# Fitting a nanobody to a RelE/StbE toxin

How does a binder cover hydrophobic side chains that sit among charged ones? Burying a nonpolar surface is favorable, but stripping water from a nearby charge is costly unless a partner takes the water's place. That is the problem posed by this strand-and-helix site on an addiction module toxin of the RelE/StbE family from Ligilactobacillus salivarius.

Target sequence: MEEYKVIIGREYIQDYEDLELYLANSSMYESNRKKILDLIDRDLDRLKTSPYIGARLDSRISIPNDYRYLVSGDYLQFYKISNNVVKVYRLVYAKSDYLTTLRL

Starting nanobody: EVQLVESGGGLVQPGGSLRLSCAASGFTEYKGIIGWFRQAPGQEREFVAWIASFRSITYYSDSAKGRFTISRDNAKNTVYLQMNSLKPEDTGVYFCAKDDDGDGDPEGFDSWGQGTQVTVSS

Folding the sequences together gives this model.
Amino acid sequence: MEEYKVIIGREYIQDYEDLELYLANSSMYESNRKKILDLIDRDLDRLKTSPYIGARLDSRISIPNDYRYLVSGDYLQFYKISNNVVKVYRLVYAKSDYLTTLRL
Amino acid sequence: EVQLVESGGGLVQPGGSLRLSCAASGFTEYKGIIGWFRQAPGQEREFVAWIASFRSITYYSDSAKGRFTISRDNAKNTVYLQMNSLKPEDTGVYFCAKDDDGDGDPEGFDSWGQGTQVTVSS
Repeated sequence: MEEYKVIIGREYIQDYEDLELYLANSSMYESNRKKILDLIDRDLDRLKTSPYIGARLDSRISIPNDYRYLVSGDYLQFYKISNNVVKVYRLVYAKSDYLTTLRL
Repeated sequence: EVQLVESGGGLVQPGGSLRLSCAASGFTEYKGIIGWFRQAPGQEREFVAWIASFRSITYYSDSAKGRFTISRDNAKNTVYLQMNSLKPEDTGVYFCAKDDDGDGDPEGFDSWGQGTQVTVSS
């Protein structure tokens, strides 16, 4: 099975840490918080072998771009593919103003 | 400043195994990559494998795949390279280095240690 080099950008790491902190400060049970992060992690892990499963953002907006995204529950994981490299850029709440976050 | 110290090299017969260690201060954060590289005499330094602090994501060169395993122990601040099925062409000085930007680009690695010699011969 062919594997891609998966690079996690600094902004994604910060987004993930912010989400962890947000969930930890919520009134939600720990098991529910874990389910949210587990889904995000599982979908992210699929990029190593199946990076084309994410939808293209340029099919949804008129601004030219190379982004793809995964839908992980209420969250979107934005990434790009170049050759054998998958670079993961942002993890955002799906109803957020993510175009501004992506600088589009 | 992060300092990286390699250990675990030695002389081994073909087919044998070695486990290299890269002791690092400060590598407990969610970012950054620690990589292993090697250099045979008269050759350029070549990428072997790296591991990211974020969820321990790994990447291997074609020559390392299936034979080498990179891992980390956060409690000991140490990254390991388990090398199995060693071949004479694996001979060289093995270096670890860090890439704080997390791009995985060989040119982005810095803070190289002095290296540990691995010799695979009968």

All structures and binding effects here are computed, not measured, and may be mistaken. Numbering is sequential along each chain and follows no antibody scheme. Mutations are always in the nanobody, and each variant is compared with the baseline, the best design so far.

## G32A/S53W

Q: Gly32 in CDR1 and Ser53 in CDR2 make no lasting target contact. Does G32A/S53W weaken binding?

A: Yes, it is predicted to. The variant has no reliable bound structure, so the cause is unclear, though added bulk may crowd the loops.

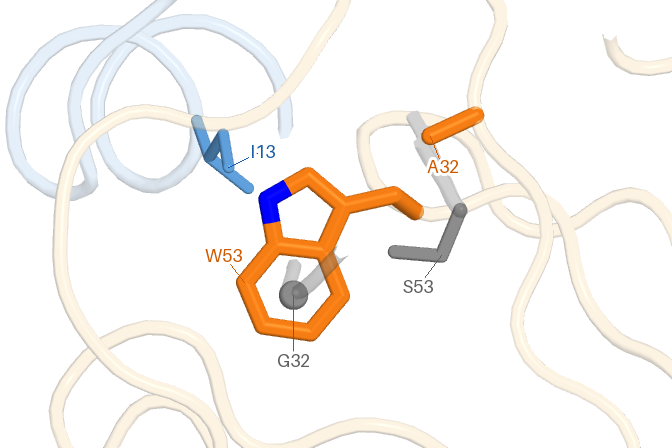
G32A/S53W near target Ile13, with old side chains gray, new ones orange and target residues blue. In every panel, a dashed line is a polar contact in that particular model; some don't hold up in repeat predictions, and the text doesn't count them.

## Y30W/I57M/Y59R/G102D

Q: Ile57 and Tyr59 in CDR2 rest on target Ile8 and Lys5, respectively. Gly102 in CDR3 grazes target Ile7, and Tyr30 in CDR1 has no steady partner. Does Y30W/I57M/Y59R/G102D push affinity up or down?

A: Far down, in the prediction, with no dependable pose. Placing arginine beside target Lys5 could cause repulsion, but any of the four mutations may contribute.

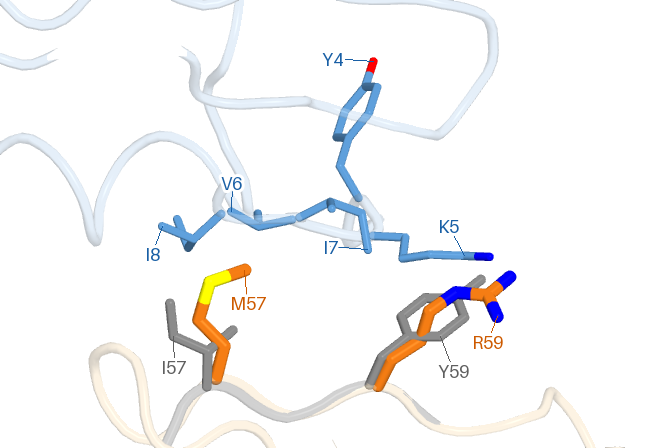
I57M/Y59R overlaid on the baseline pose, along target Tyr4 through Ile8.

## F54Y/Y59A/G102L/G104A

Q: Phe54 in CDR2 nestles among target Ile8, Tyr12, Ile13 and Tyr16, while Tyr59 leans on target Lys5. Gly102 and Gly104 skim the target's strand. In what direction, if any, would F54Y/Y59A/G102L/G104A move binding?

A: Sharply downward, as computed, and the placement becomes uncertain. Burying a hydroxyl, removing a ring and enlarging two glycines are all plausible costs.

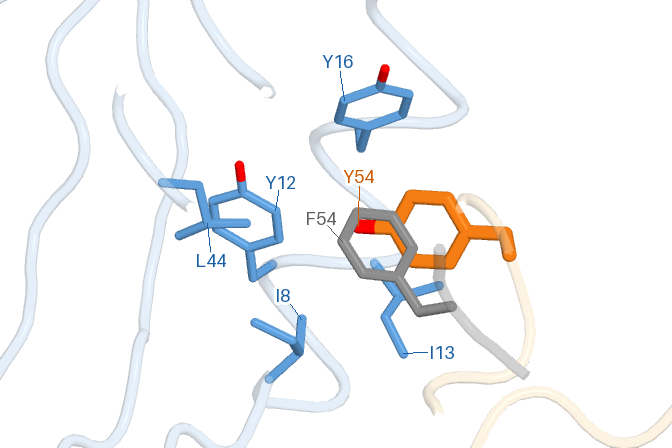
F54Y among target Ile8, Tyr12, Ile13, Tyr16 and Leu44.

## Y30H/K31Y/D100Q/G102F

Q: Asp100 in CDR3 has a backbone hydrogen bond with target Arg10. Lys31 brushes target Ile13, Gly102 brushes target Ile7, and Tyr30 is unengaged. Does Y30H/K31Y/D100Q/G102F weaken binding?

A: Yes, predicted binding falls greatly. With two loops altered and no trustworthy complex to inspect, the loss cannot be assigned.

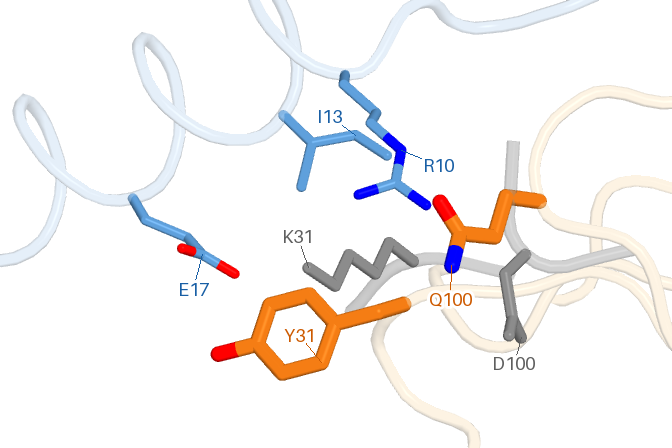
K31Y/D100Q overlaid on the baseline pose, near target Arg10, Ile13 and Glu17.

## F54L/G102A

Q: Phe54 occupies the target's isoleucine and tyrosine pocket, and Gly102 just reaches target Ile7. Would you expect F54L/G102A to push affinity up or down?

A: Down, by a large predicted margin, leaving no clear binding mode. Leucine may fill the pocket less well than a flat ring, or CDR3 may need glycine's backbone freedom.

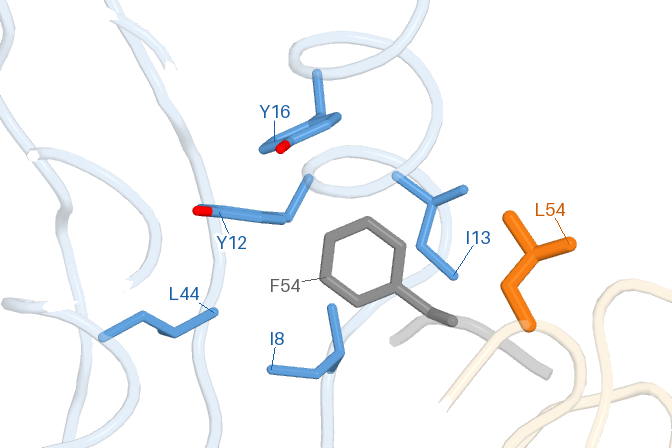
F54L overlaid on the baseline pose, among target Ile8, Tyr12, Ile13 and Tyr16.

## I33A/P106E

Q: Neither Ile33 in CDR1 nor Pro106 in CDR3 touches the target consistently. Which way, if any, would I33A/P106E move binding?

A: Steeply downward in the model, with no settled pose. Direct contacts do not explain this. These residues may instead support the shapes of the loops.

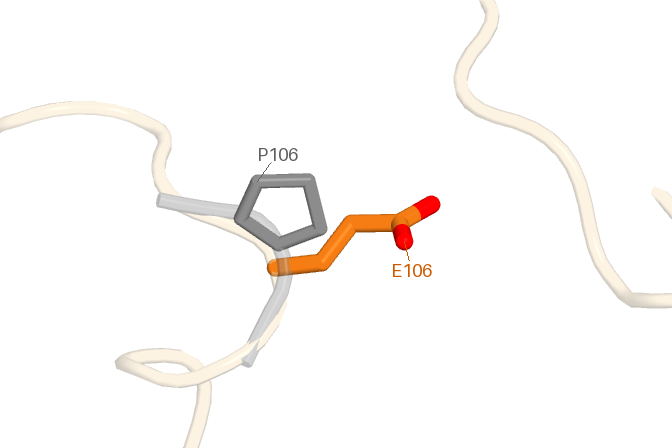
P106E overlaid on the baseline pose, with no target residue close enough to draw.

## K31Y/G104D

Q: Lys31 lightly touches target Ile13, as Gly104 does target Lys5 and Ile7. Does K31Y/G104D weaken binding?

A: Yes, the computed loss is large, and no reliable complex emerges. Aspartate near a target lysine looks attractive, but position 104 may have little room for a side chain. The new tyrosine could also be responsible.

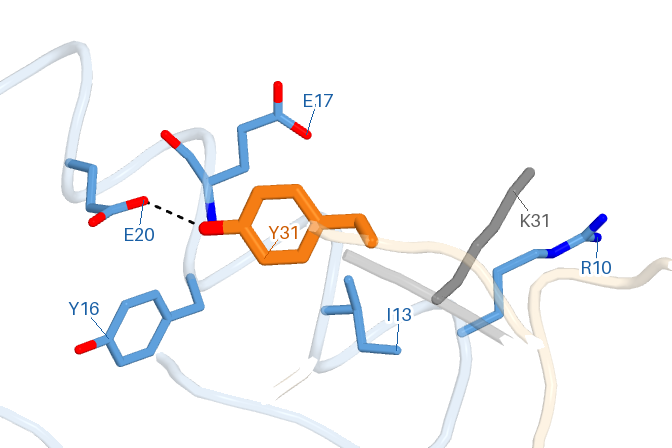
K31Y near target Arg10, Ile13, Tyr16, Glu17 and Glu20.

## D100G/G102F/D103E/G104K

Q: In CDR3, Asp100 has its backbone hydrogen bond with target Arg10, while Gly102, Asp103 and Gly104 pass lightly over target Ile7. Does D100G/G102F/D103E/G104K send affinity up or down?

A: Down, the prediction says, with the pose in doubt. Relocating glycines may change how the loop bends. The starting design remains the baseline.

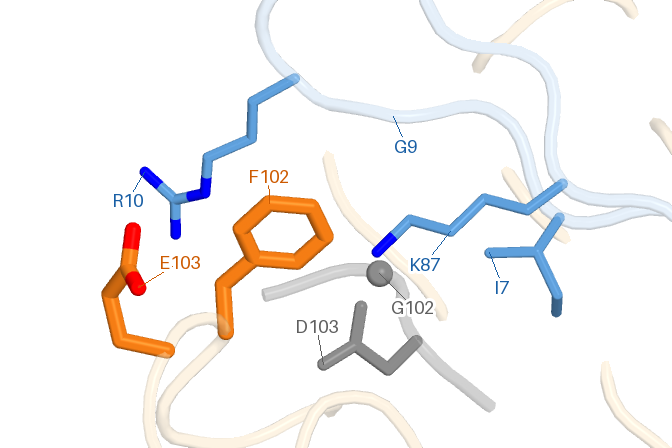
G102F/D103E overlaid on the baseline pose, near target Ile7, Gly9, Arg10 and Lys87.

## Y30K/K31N/R55K/I57N

Q: Tyr30 has no steady partner, and Lys31 grazes target Ile13. In CDR2, Arg55 forms salt bridges with target Asp41 and Asp45, and Ile57 rests on target Ile8. In what direction, if any, would Y30K/K31N/R55K/I57N move binding?

A: Strongly upward, as predicted, and this becomes the baseline. Lys30 forms a salt bridge with target Glu17, and Asn31 lies against target Arg10. Lys55 keeps the bridge to target Asp41 and adds packing and a hydrogen bond with target Tyr16. Asn57 hydrogen-bonds to the target's Val6 backbone and Lys48, although binder Thr58 loses its backbone bond with that lysine.

The gain probably comes from giving more of the target's polar groups a partner, but no single mutation can claim it.

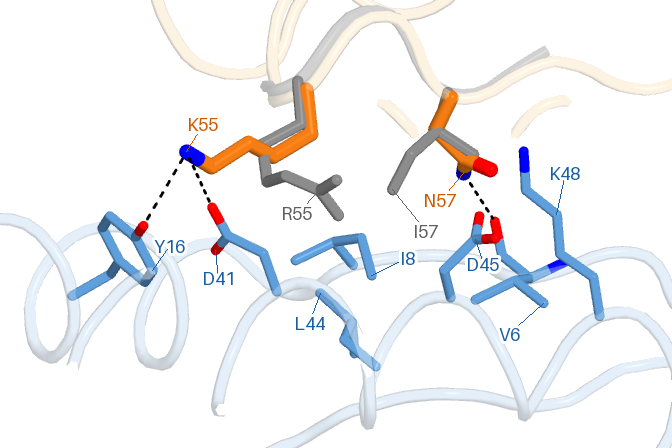
R55K/I57N with target Val6, Tyr16, Asp41, Asp45 and Lys48.

## Y59R/D100S

Q: Tyr59 now lies across target Tyr4 and Lys5 and hydrogen-bonds to target Asn84. Asp100 retains its backbone bond with target Arg10. Does Y59R/D100S weaken binding?

A: Yes, severely in the model, which finds no convincing pose. Both variants containing Y59R fare badly, suggesting that a positive charge is a poor substitute for the ring, though neither isolates it.

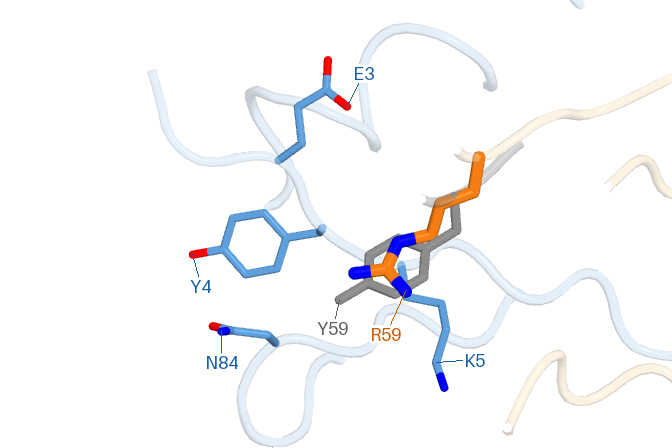
Y59R beside target Glu3, Tyr4, Lys5 and Asn84.

## N57K/D103V

Q: Asn57 hydrogen-bonds to the target's Val6 backbone and Lys48, and Asp103 skims target Ile7. What is your guess: does N57K/D103V push affinity up or down?

A: Neither, it seems. Predicted affinity is about the same, and the baseline stays. Lys57 lies along target Ile8 and Leu44 and pairs with target Asp45, while Val103 remains peripheral. Elsewhere, binder Thr58 and Gly104 gain backbone hydrogen bonds and Asp100 loses its own. The new contacts may roughly repay the lost ones.

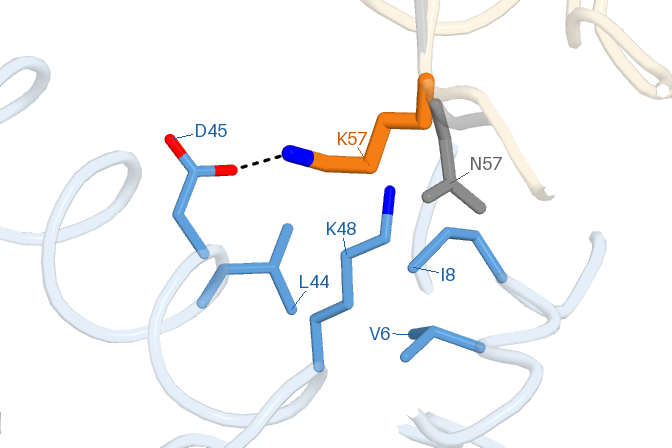
N57K with target Val6, Ile8, Leu44, Asp45 and Lys48.

## I33L/G108S

Q: Ile33 in CDR1 and Gly108 in CDR3 both lack steady target contacts. Which way, if any, would I33L/G108S move binding?

A: Upward, by the prediction, so both mutations join the baseline. Neither new residue engages the target. Binder Gly104 gains a backbone hydrogen bond with target Lys5, while Asp100 loses its bond with target Arg10. A shift in loop shape is plausible, but this exchange does not clearly explain the gain.

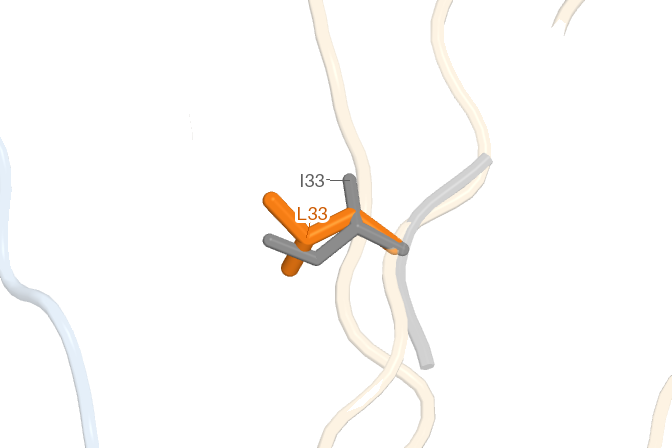
I33L, with no target residue close enough to draw.

## N31L/D105E

Q: Asn31 now sits against target Arg10 and Ile13, and Asp105 in CDR3 forms a salt bridge with target Lys5. Does N31L/D105E weaken binding?

A: Yes, it is expected to. Leu31 keeps only the contact with target Arg10, and Glu105 preserves the bridge. The longer acid may fit less comfortably, or the lost packing may matter.

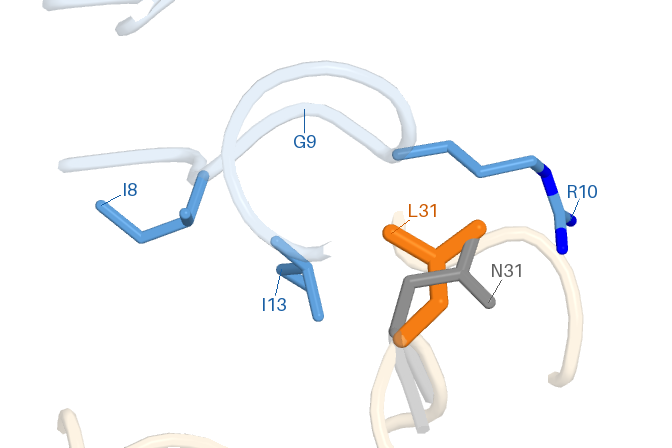
N31L near target Ile8, Gly9, Arg10 and Ile13.

## W50L/T58Y

Q: In CDR2, Trp50 covers target Lys5 and Ile7, and Thr58 hydrogen-bonds to target Lys48. Would W50L/T58Y push affinity up or down?

A: Far down, as modelled. Leu50 makes no steady contact, Tyr58 only grazes target Lys48, and the bridge from binder Asp105 to target Lys5 disappears. Leucine is probably too small to replace tryptophan's broad face, though losing the threonine's bond may also hurt.

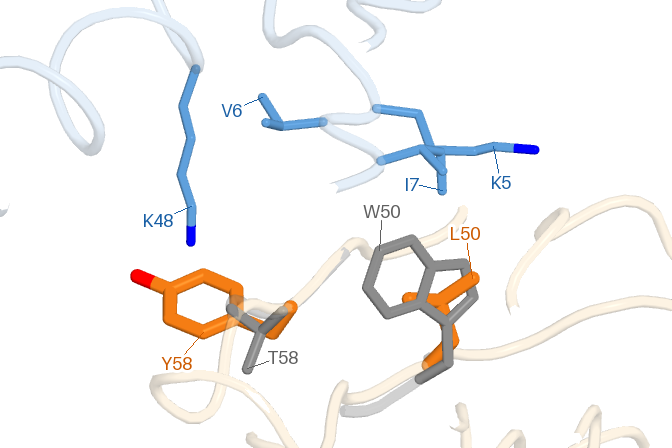
W50L/T58Y with target Lys5, Val6, Ile7 and Lys48.

## N31L/G32A

Q: Asn31 contacts target Arg10 and Ile13, while its neighbor Gly32 has no regular partner. In what direction, if any, would N31L/G32A move binding?

A: Predicted binding stays roughly put, and the baseline is kept. Leu31 again touches only target Arg10, and Ala32 adds no contact. Unless alanine compensates for leucine, this points to D105E as the liability in N31L/D105E. It likewise casts suspicion on the tryptophan in G32A/S53W, although that baseline differs.

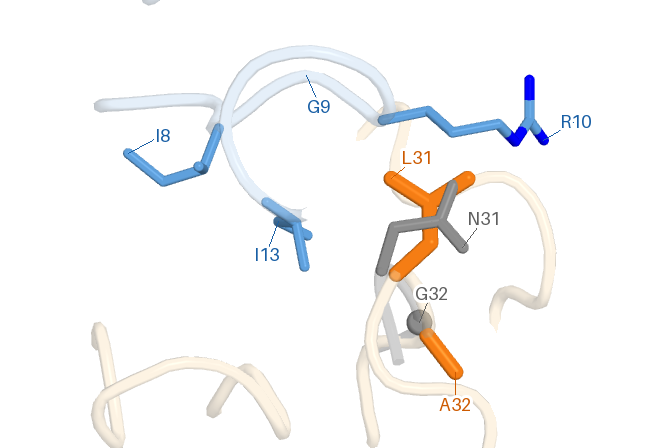
N31L/G32A near target Ile8, Gly9, Arg10 and Ile13.

## K30L/G104D

Q: Lys30 pairs with target Glu17, and Gly104 has a backbone hydrogen bond with target Lys5. Does K30L/G104D weaken binding?

A: Yes, the predicted drop is large, and the pose is unresolved. Leucine cannot form a salt bridge, and aspartate may distort the loop. Every variant replacing Gly104 has lost ground, though always alongside other mutations.

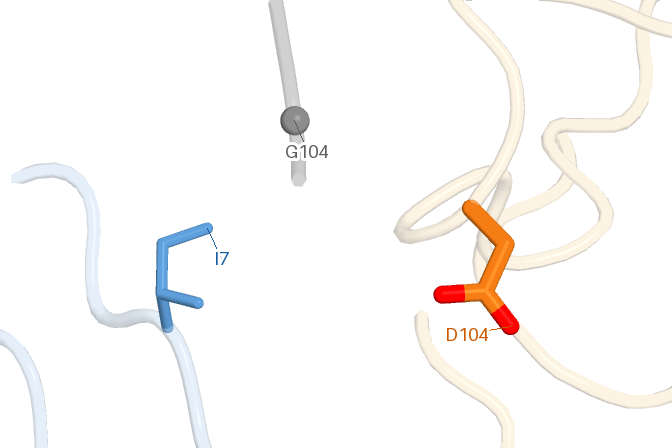
G104D overlaid on the baseline pose, beside target Ile7.

## K55R/G102A

Q: Lys55 hydrogen-bonds to target Tyr16 and bridges to target Asp41, lying against both. Gly102 brushes target Ile7. Do you think K55R/G102A moves affinity up or down?

A: Down, and greatly, in the computation. Arg55 bridges to target Asp41 and Asp45 but gives up target Tyr16, while binder Asp100 regains its backbone bond. The tyrosine contact may be worth more than another salt bridge, or even a methyl group at position 102 may strain CDR3.

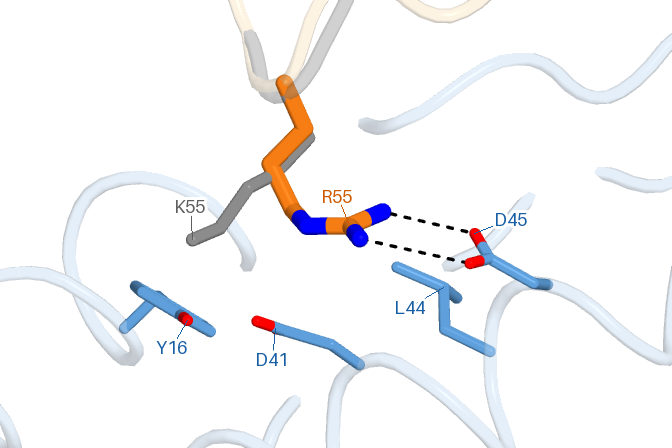
K55R with target Tyr16, Asp41, Leu44 and Asp45.

## K30V/K55R

Q: Lys30 forms its salt bridge with target Glu17, and Lys55 links target Tyr16 and Asp41. Which way, if any, would K30V/K55R move binding?

A: Downward, according to the prediction. Val30 rests on target Ile13, and Arg55 keeps only the bridge to target Asp41. Binder Glu29 and Asn31 gain polar contacts with target Arg10, which apparently do not make up for replacing the two lysines.

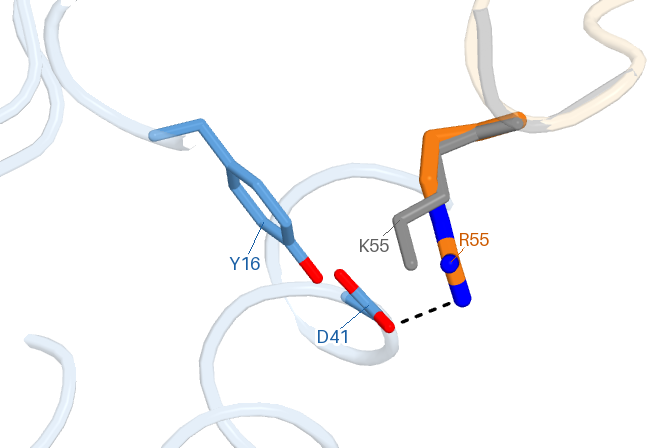
K55R beside target Tyr16 and Asp41.

## The design with Y30K/K31N/I33L/R55K/I57N/G108S

The best design combines Y30K/K31N/R55K/I57N with I33L/G108S. It is predicted to bind far better than the start, through a confidently modelled interface.

Final sequence: EVQLVESGGGLVQPGGSLRLSCAASGFTEKNGLIGWFRQAPGQEREFVAWIASFKSNTYYSDSAKGRFTISRDNAKNTVYLQMNSLKPEDTGVYFCAKDDDGDGDPESFDSWGQGTQVTVSS

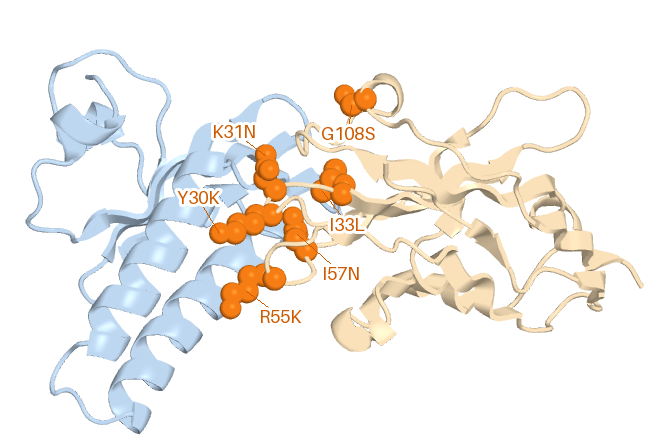
The final complex, with the target pale blue, the binder pale orange and side chains that differ from the start as orange spheres.

## What this target wants

The predictions favor an aromatic core in CDR2. Phe54 fills the pocket of target Ile8, Tyr12, Ile13 and Tyr16, while Trp50 and Tyr59 cover the stretch around target Lys5.

Around that core, they favor matched polar groups: Lys30 for target Glu17, Lys55 for target Tyr16 and Asp41, Thr58 for target Lys48, and a short acid, Asp105, for target Lys5. Binder positions 31 and 57 seem more forgiving, since leucine and lysine, respectively, appear there in variants with little predicted change.

The predictions argue against shrinking the aromatics, putting arginine at binder position 55 or 59, or giving Gly102 or Gly104 a side chain. They also suggest keeping a sizeable hydrophobic residue at position 33, despite its lack of target contact. Because every variant combines mutations, each of these preferences remains an inference.